Reshaping a minibinder for an SRPBCC family protein

The surface this binder covers is a mostly hydrophobic patch, formed by one face of a helix and the loops and strand beside it. It belongs to the target, an SRPBCC family protein from Actinomycetota. The binder is a helical protein of 69 residues. Every structure and outcome here comes from computational prediction, and none has been measured.

Target sequence: MASIRRSQHIAAQADDVWALVGDAGRLAEWFPGLSDVTVEGTIRTVTLGSGIPLTEEIVTCDPISRRFAYSITGGLLRHHRGTIDVFDLGDGTTLVSYATDAEPDVMALVIGGAAGAGLRNVKALLEHDSTSGATQLIEGNT

Starting binder sequence: MPSPYKRLLKDIYLDFLDAFFPDPEDEDFTDEDIKAIRTALSFFDLSPDELEERFGSNDNFRAFLDRLR

At the start, the binder's first helix runs from target Leu76, past Leu48 and Ser50, to Pro32, and also meets the target helix around Val110. The binder's second helix rests against target Val106. Substitutions always refer to the binder. Each candidate is built on and compared with the current lead, the best design so far, which is initially the starting sequence.

1. What does Y13F+L17F do to the first helix? Binder Tyr13 touches target Met107 and Val110, and Leu17 also touches Val110. The pair is predicted to weaken binding. Phe13 keeps only Val110, and Phe17 finds no lasting partner. Thinner coverage of the target helix may be the cause, though neither substitution can be blamed alone.

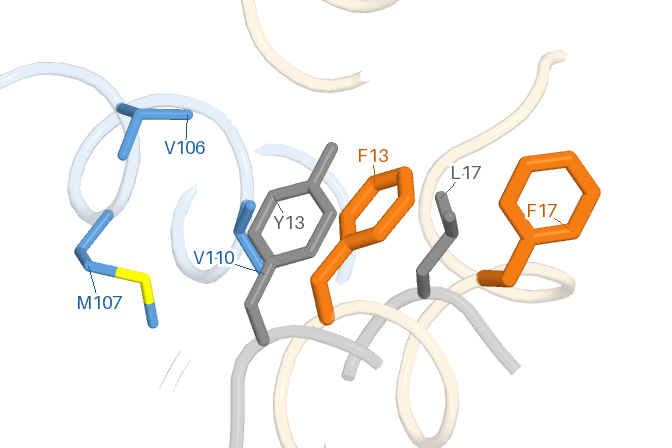
Y13F+L17F near target Val106, Met107 and Val110, with old side chains in gray, new ones in orange and target residues in blue. In every panel, a dashed line is a polar contact in that particular model; the discussion ignores those that don't recur across predictions.

2. How does an aromatic ring fare in D15Y? Binder Asp15 lies against target Leu48 and Ser50 and hydrogen-bonds to the serine. Predicted affinity decreases. Tyr15 touches more of the target and bonds to the backbone of Gly33 and Gly49, but the bond to Ser50 is gone. A short polar side chain may suit this spot better, and extra contacts do not guarantee a better design.

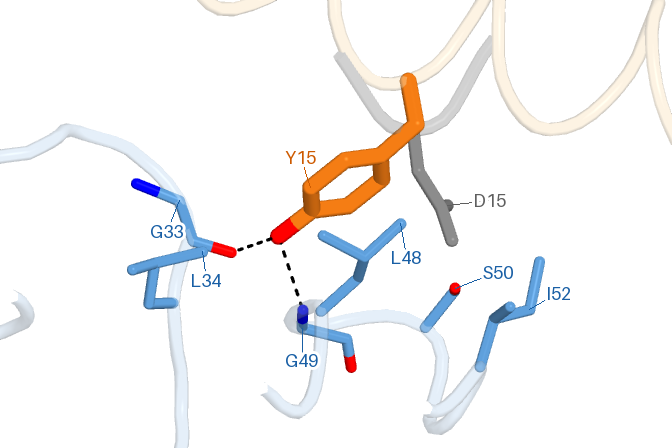
D15Y with target Gly33, Leu48, Gly49 and Ser50.

3. What difference does one hydroxyl make in F44Y? Binder Phe44, on the second helix, rests on target Val106. The substitution is expected to hurt badly. The binder has no reliable placement on the target, so there are no new contacts to read. One possibility is that the added polar group fits poorly in nonpolar surroundings.

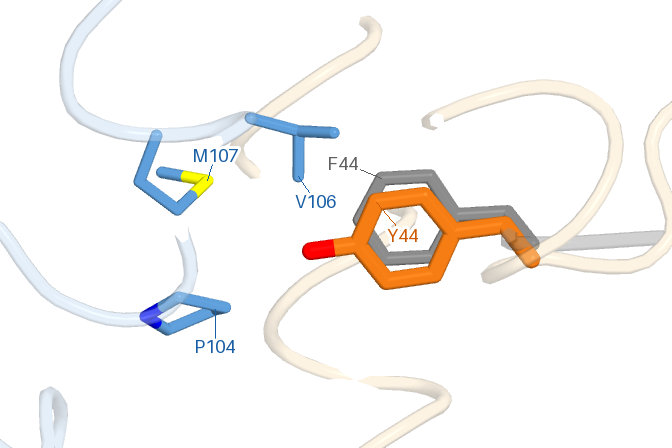
F44Y beside target Pro104, Val106 and Met107.

4. What follows from Y13D, which puts a small acid where binder Tyr13 meets target Met107 and Val110? Predicted affinity decreases sharply, and the model cannot settle on a bound arrangement. Aspartate probably offers too little surface to these hydrophobic residues, and its charge is costly to shield from water.

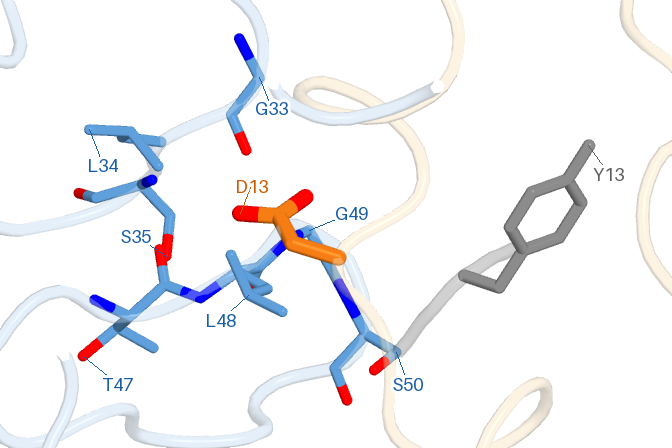
Y13D overlaid on the earlier design's pose, with target Gly33, Leu48, Gly49 and Ser50 among the residues drawn.

5. How does the second helix respond to A40I? Binder Ala40 touches only target Val106. The modelled interface improves greatly, and this candidate becomes the current lead. Ile40 reaches Val106, Leu109 and Val110 together, apparently filling hydrophobic space that a methyl group leaves open. Elsewhere, binder Asp33 gains a salt bridge with target Arg6, while Tyr13 loses Met107 but keeps Val110.

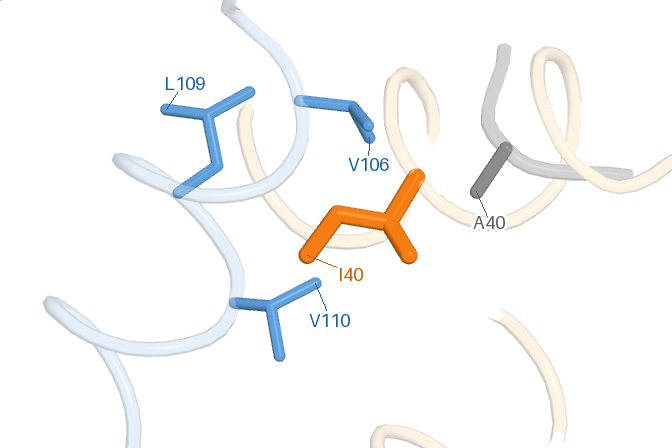
A40I with target Val106, Leu109 and Val110.

6. What is the effect of I12V+D15M? Binder Ile12 sits against target Leu48 and Leu76, while Asp15 hydrogen-bonds to Ser50 and to the backbone of Gly49 and Ser50. Together they are predicted to weaken binding severely. Val12 merely grazes Met107, and Met15 touches Leu48 without any of those hydrogen bonds. Hydrophobic and polar contacts are lost at once, and either loss could be responsible.

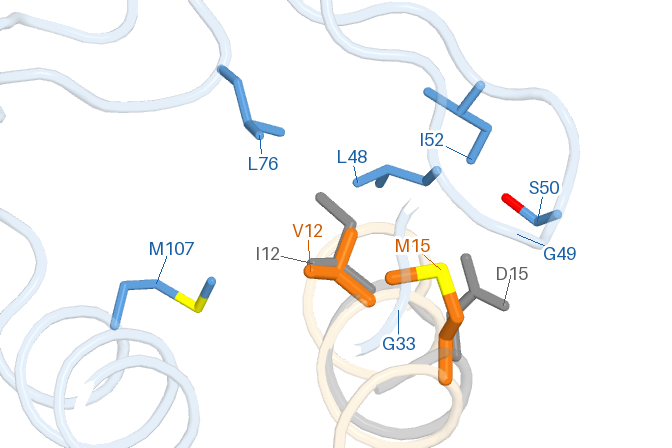
I12V+D15M near target Leu48, Gly49, Ser50, Leu76 and Met107.

7. What happens when Y13L+F44V trades two rings for aliphatic side chains? Binder Tyr13 contacts target Val110, and Phe44 contacts Val106. The modelled interface deteriorates drastically, leaving no trustworthy pose. Both replacements are hydrophobic, which suggests that size or shape also matters at one or both positions.

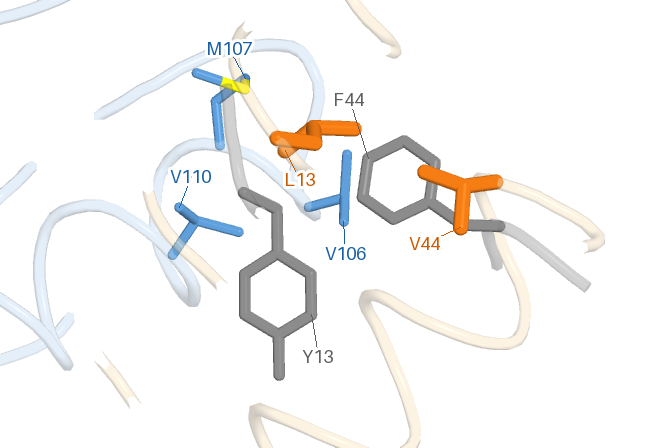
Y13L+F44V with target Val106, Met107 and Val110.

8. How does a neutral amide behave in Y13Q, where the binder's tyrosine leans on target Val110? This is expected to hurt a great deal, and the binder's position becomes uncertain. Glutamine carries no charge, so charge alone is unlikely to explain the aspartate result. The missing ring is the common factor.

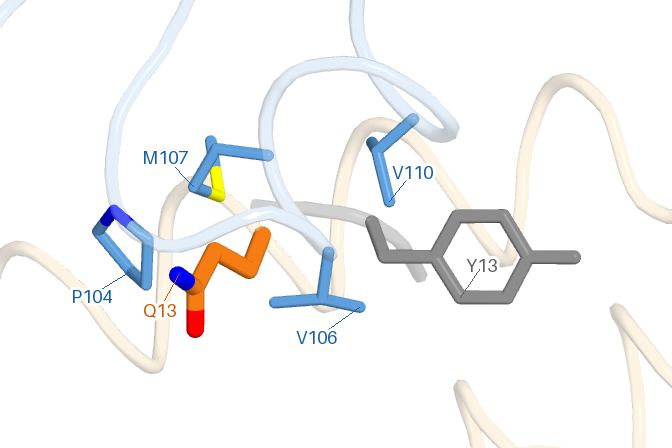
Y13Q near target Pro104, Val106, Met107 and Val110.

9. What does A36N bring to the second helix? Binder Ala36, one turn from Ile40, only brushes target Leu109. Predicted affinity increases, and the current lead now carries A40I+A36N. Asn36 makes fuller contact with Leu109, although binder Asp15 loses its bond to the backbone of target Ser50. The extra reach probably matters, since even a polar side chain can lie against a leucine if its tip stays accessible to water.

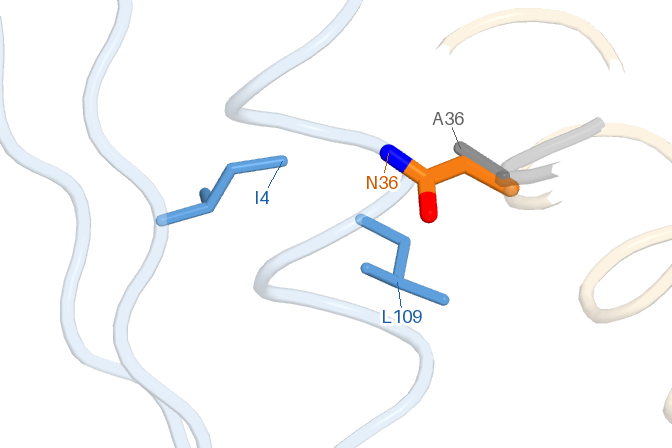
A36N with target Ile4 and Leu109.

10. What comes of A19S+D23Q, at the end of the first helix and in the following loop? Binder Ala19 lightly touches target Pro32 and Gly33, and Asp23 has no consistent partner. The pair is expected to hurt. Ser19 rests on Pro32, Gln23 stays free of the target, and Asp15 regains its bond to the backbone of target Ser50. These contacts do not explain the decline.

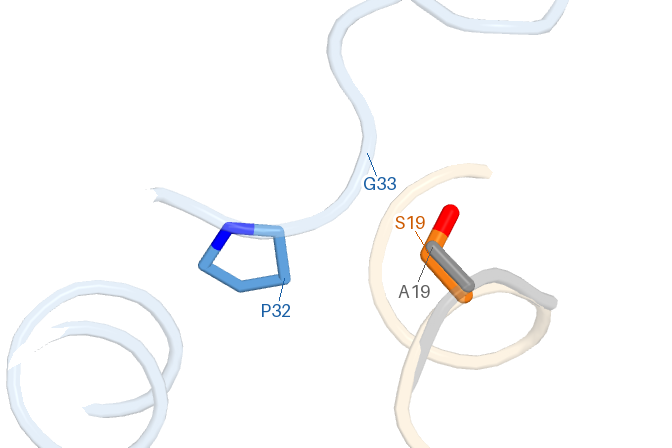
The A19S substitution beside target Pro32 and Gly33.

11. What does Y13Q do now that the current lead has Asn36? Binder Tyr13 still rests on target Val110. Once more, predicted affinity decreases steeply and no dependable pose emerges. The gain on the second helix does not appear to make up for losing the tyrosine.

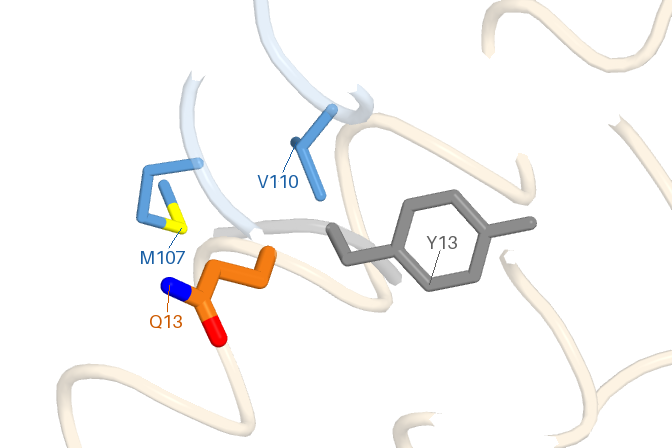
Y13Q overlaid on the earlier design's pose, with target Met107 and Val110.

12. How does stiffening the loop with T30P play out? Binder Thr30 makes no regular contact with the target. The modelled interface deteriorates. Pro30 just reaches target Arg120, which gains a salt bridge with binder Asp33 but loses its contact with Asp28. Proline restricts the backbone and may hold the loop in a less suitable shape.

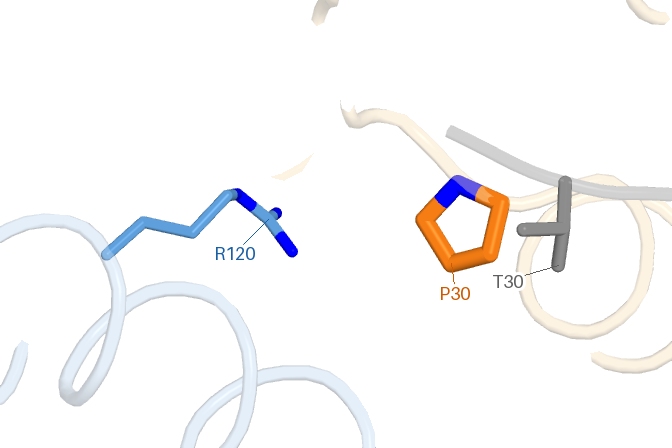
T30P near target Arg120.

13. And what of Y13R, which sets a long, positively charged side chain where binder Tyr13 touches target Val110? It is predicted to weaken binding greatly, with no credible docking of the two proteins. Length does not seem to stand in for the ring. Every non-aromatic residue tried here leaves the pose in doubt, whereas the candidate with phenylalanine keeps one.

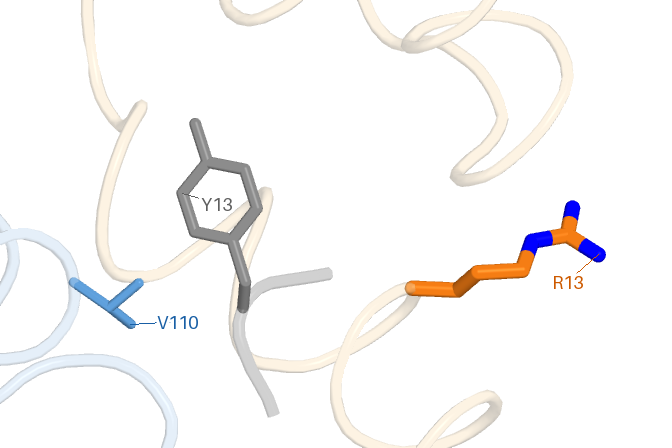
Y13R overlaid on the earlier design's pose, with target Val110.

14. What results from F20S+N36Q, which shrinks one side chain and lengthens another? Binder Phe20, in the loop, touches target Pro32 and Ala117, and Asn36 touches Leu109. The pair is expected to help, and both substitutions join Ile40 in the current lead. Ser20 keeps Pro32 but gives up Ala117, while Gln36 keeps Leu109 and adds a hydrogen bond to target Arg6. That bond is a plausible source of the gain, but neither substitution is tested alone.

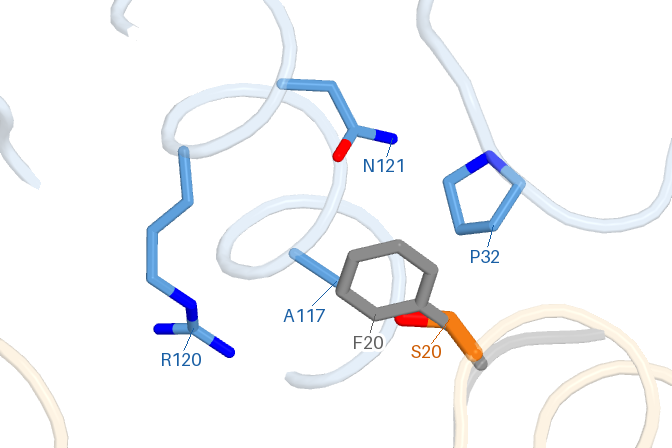
The F20S substitution with target Pro32, Ala117, Arg120 and Asn121.

15. How does a flexible hydrophobic chain compare with a ring in F16M? Binder Phe16 nestles among target Phe31, Leu48, Val110 and Ala114. Predicted affinity decreases. Met16 retains Phe31 and Ala114 but loses the other two. The broad ring probably spans this hollow in a way that slender methionine cannot.

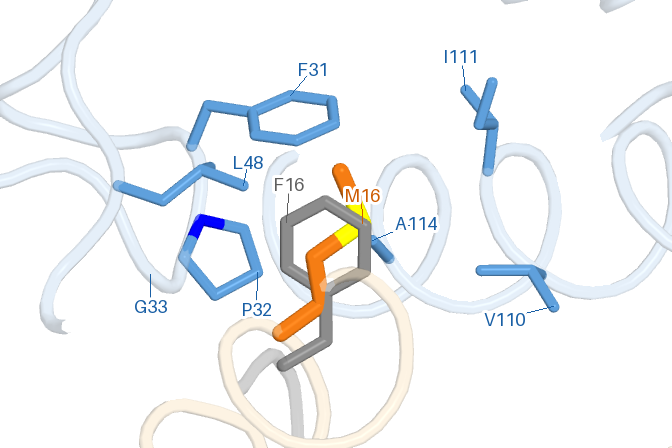
F16M surrounded by target Phe31, Leu48, Val110 and Ala114.

16. What does P24V+E27A do in the loop, where neither binder Pro24 nor Glu27 keeps a contact with the target? The modelled interface deteriorates markedly. Val24 skims target Arg120, Ala27 has no partner, and binder Ser20 loses target Pro32. These small shifts hardly account for so large an effect. A change in loop shape is possible, but it cannot be assigned to either substitution.

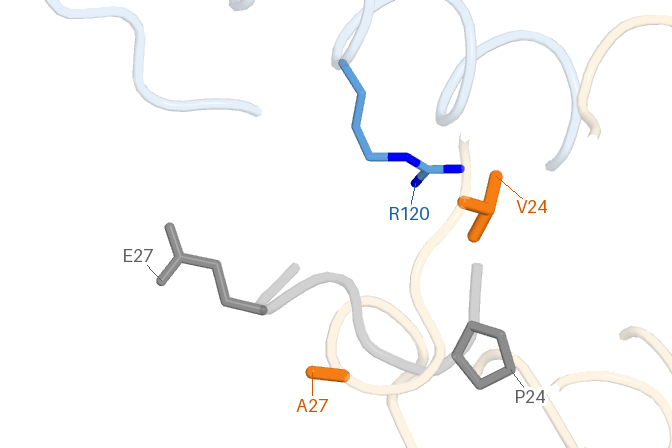
P24V+E27A near target Arg120, with the old binder laid onto the new pose.

17. What is the consequence of removing a charge with D26A? Binder Asp26, in the same loop, has only a glancing contact with target Arg120. Predicted affinity stays about the same, so the current lead keeps its aspartate. Ala26 has no stable contact, while binder Asp28 forms a salt bridge with Arg120. The neighbouring acid may be compensating.

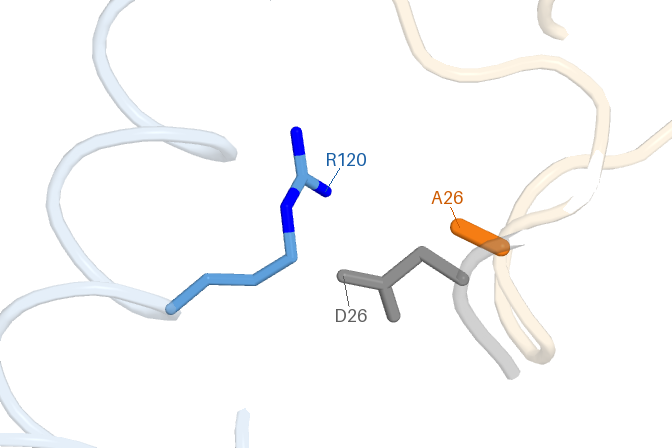
D26A near target Arg120.

18. What does N60Y do on the binder's fourth helix, where Asn60 has no persistent contact with the target? It is predicted to weaken binding. Tyr60 does not reach the target either, so its contacts offer no explanation. Any effect is presumably indirect, perhaps through the binder's own fold.

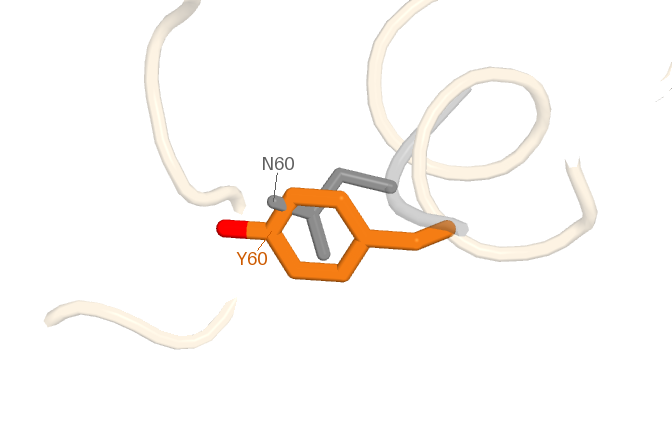
N60Y, with no target residue close enough to be drawn.

19. How does a larger hydrophobic residue fare in I40F? Binder Ile40 contacts target Val106, Leu109 and Val110. This is expected to hurt considerably. Phe40 has only a faint contact with Val106, binder Gln36 loses its bond to target Arg6, and binder Thr39 loses Leu109. The ring probably pushes the second helix away. Alanine seems too small for this site and phenylalanine too bulky.

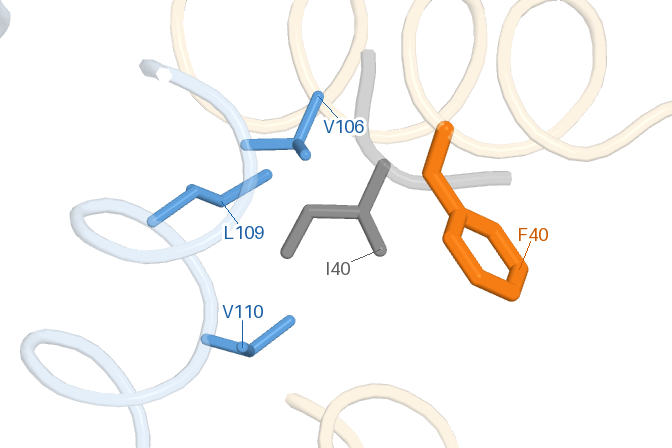
I40F with target Val106, Leu109 and Val110.

The best design overall is candidate 14, which differs from the start by F20S+A36Q+A40I. Its modelled interface is confident, and it is predicted to bind much more strongly than the starting design.

Final binder sequence: MPSPYKRLLKDIYLDFLDASFPDPEDEDFTDEDIKQIRTILSFFDLSPDELEERFGSNDNFRAFLDRLR

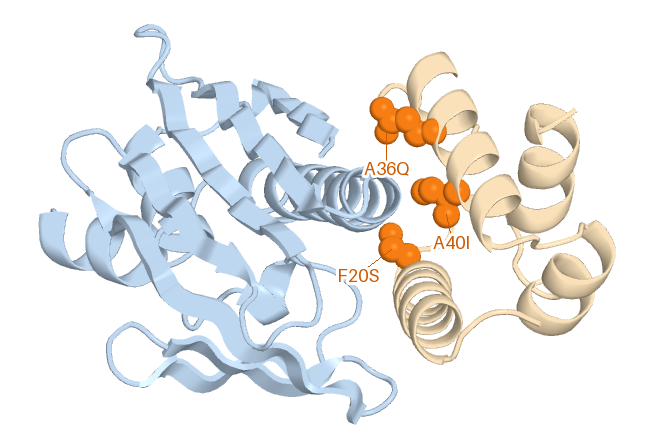
The whole final complex, with the target in pale blue, the binder in pale orange and the side chains that differ from the start as orange spheres.

Against this target, the predictions favor closely fitted hydrophobic side chains around Val106, Leu109 and Val110 of its helix. On the binder, that means a medium, branched isoleucine at 40, tyrosine at 13 and phenylalanine at 44, with another phenylalanine at 16 bridging to target Phe31, Leu48 and Ala114. Binder Ile12 covers target Leu48 and Leu76, though it is never varied alone. Binder Tyr5, Leu8, Leu9, Thr39 and Phe43 also make contact but are untested.

Around that core, the predictions favor polar residues that reach a partner: binder Asp15 for target Ser50, and an amide at 36 against target Leu109, with glutamine also reaching Arg6. Binder Asp33 pairs with the same arginine. Serine is accepted at 20, at least alongside Gln36, and the charge at 26 appears dispensable.

The predictions argue against removing the ring at binder position 13 or 16, adding a hydroxyl at 44, and placing a ring at 15 or 40. They also advise caution with the loop and the fourth helix, where changes can lower predicted affinity even at residues that make no lasting contact with the target.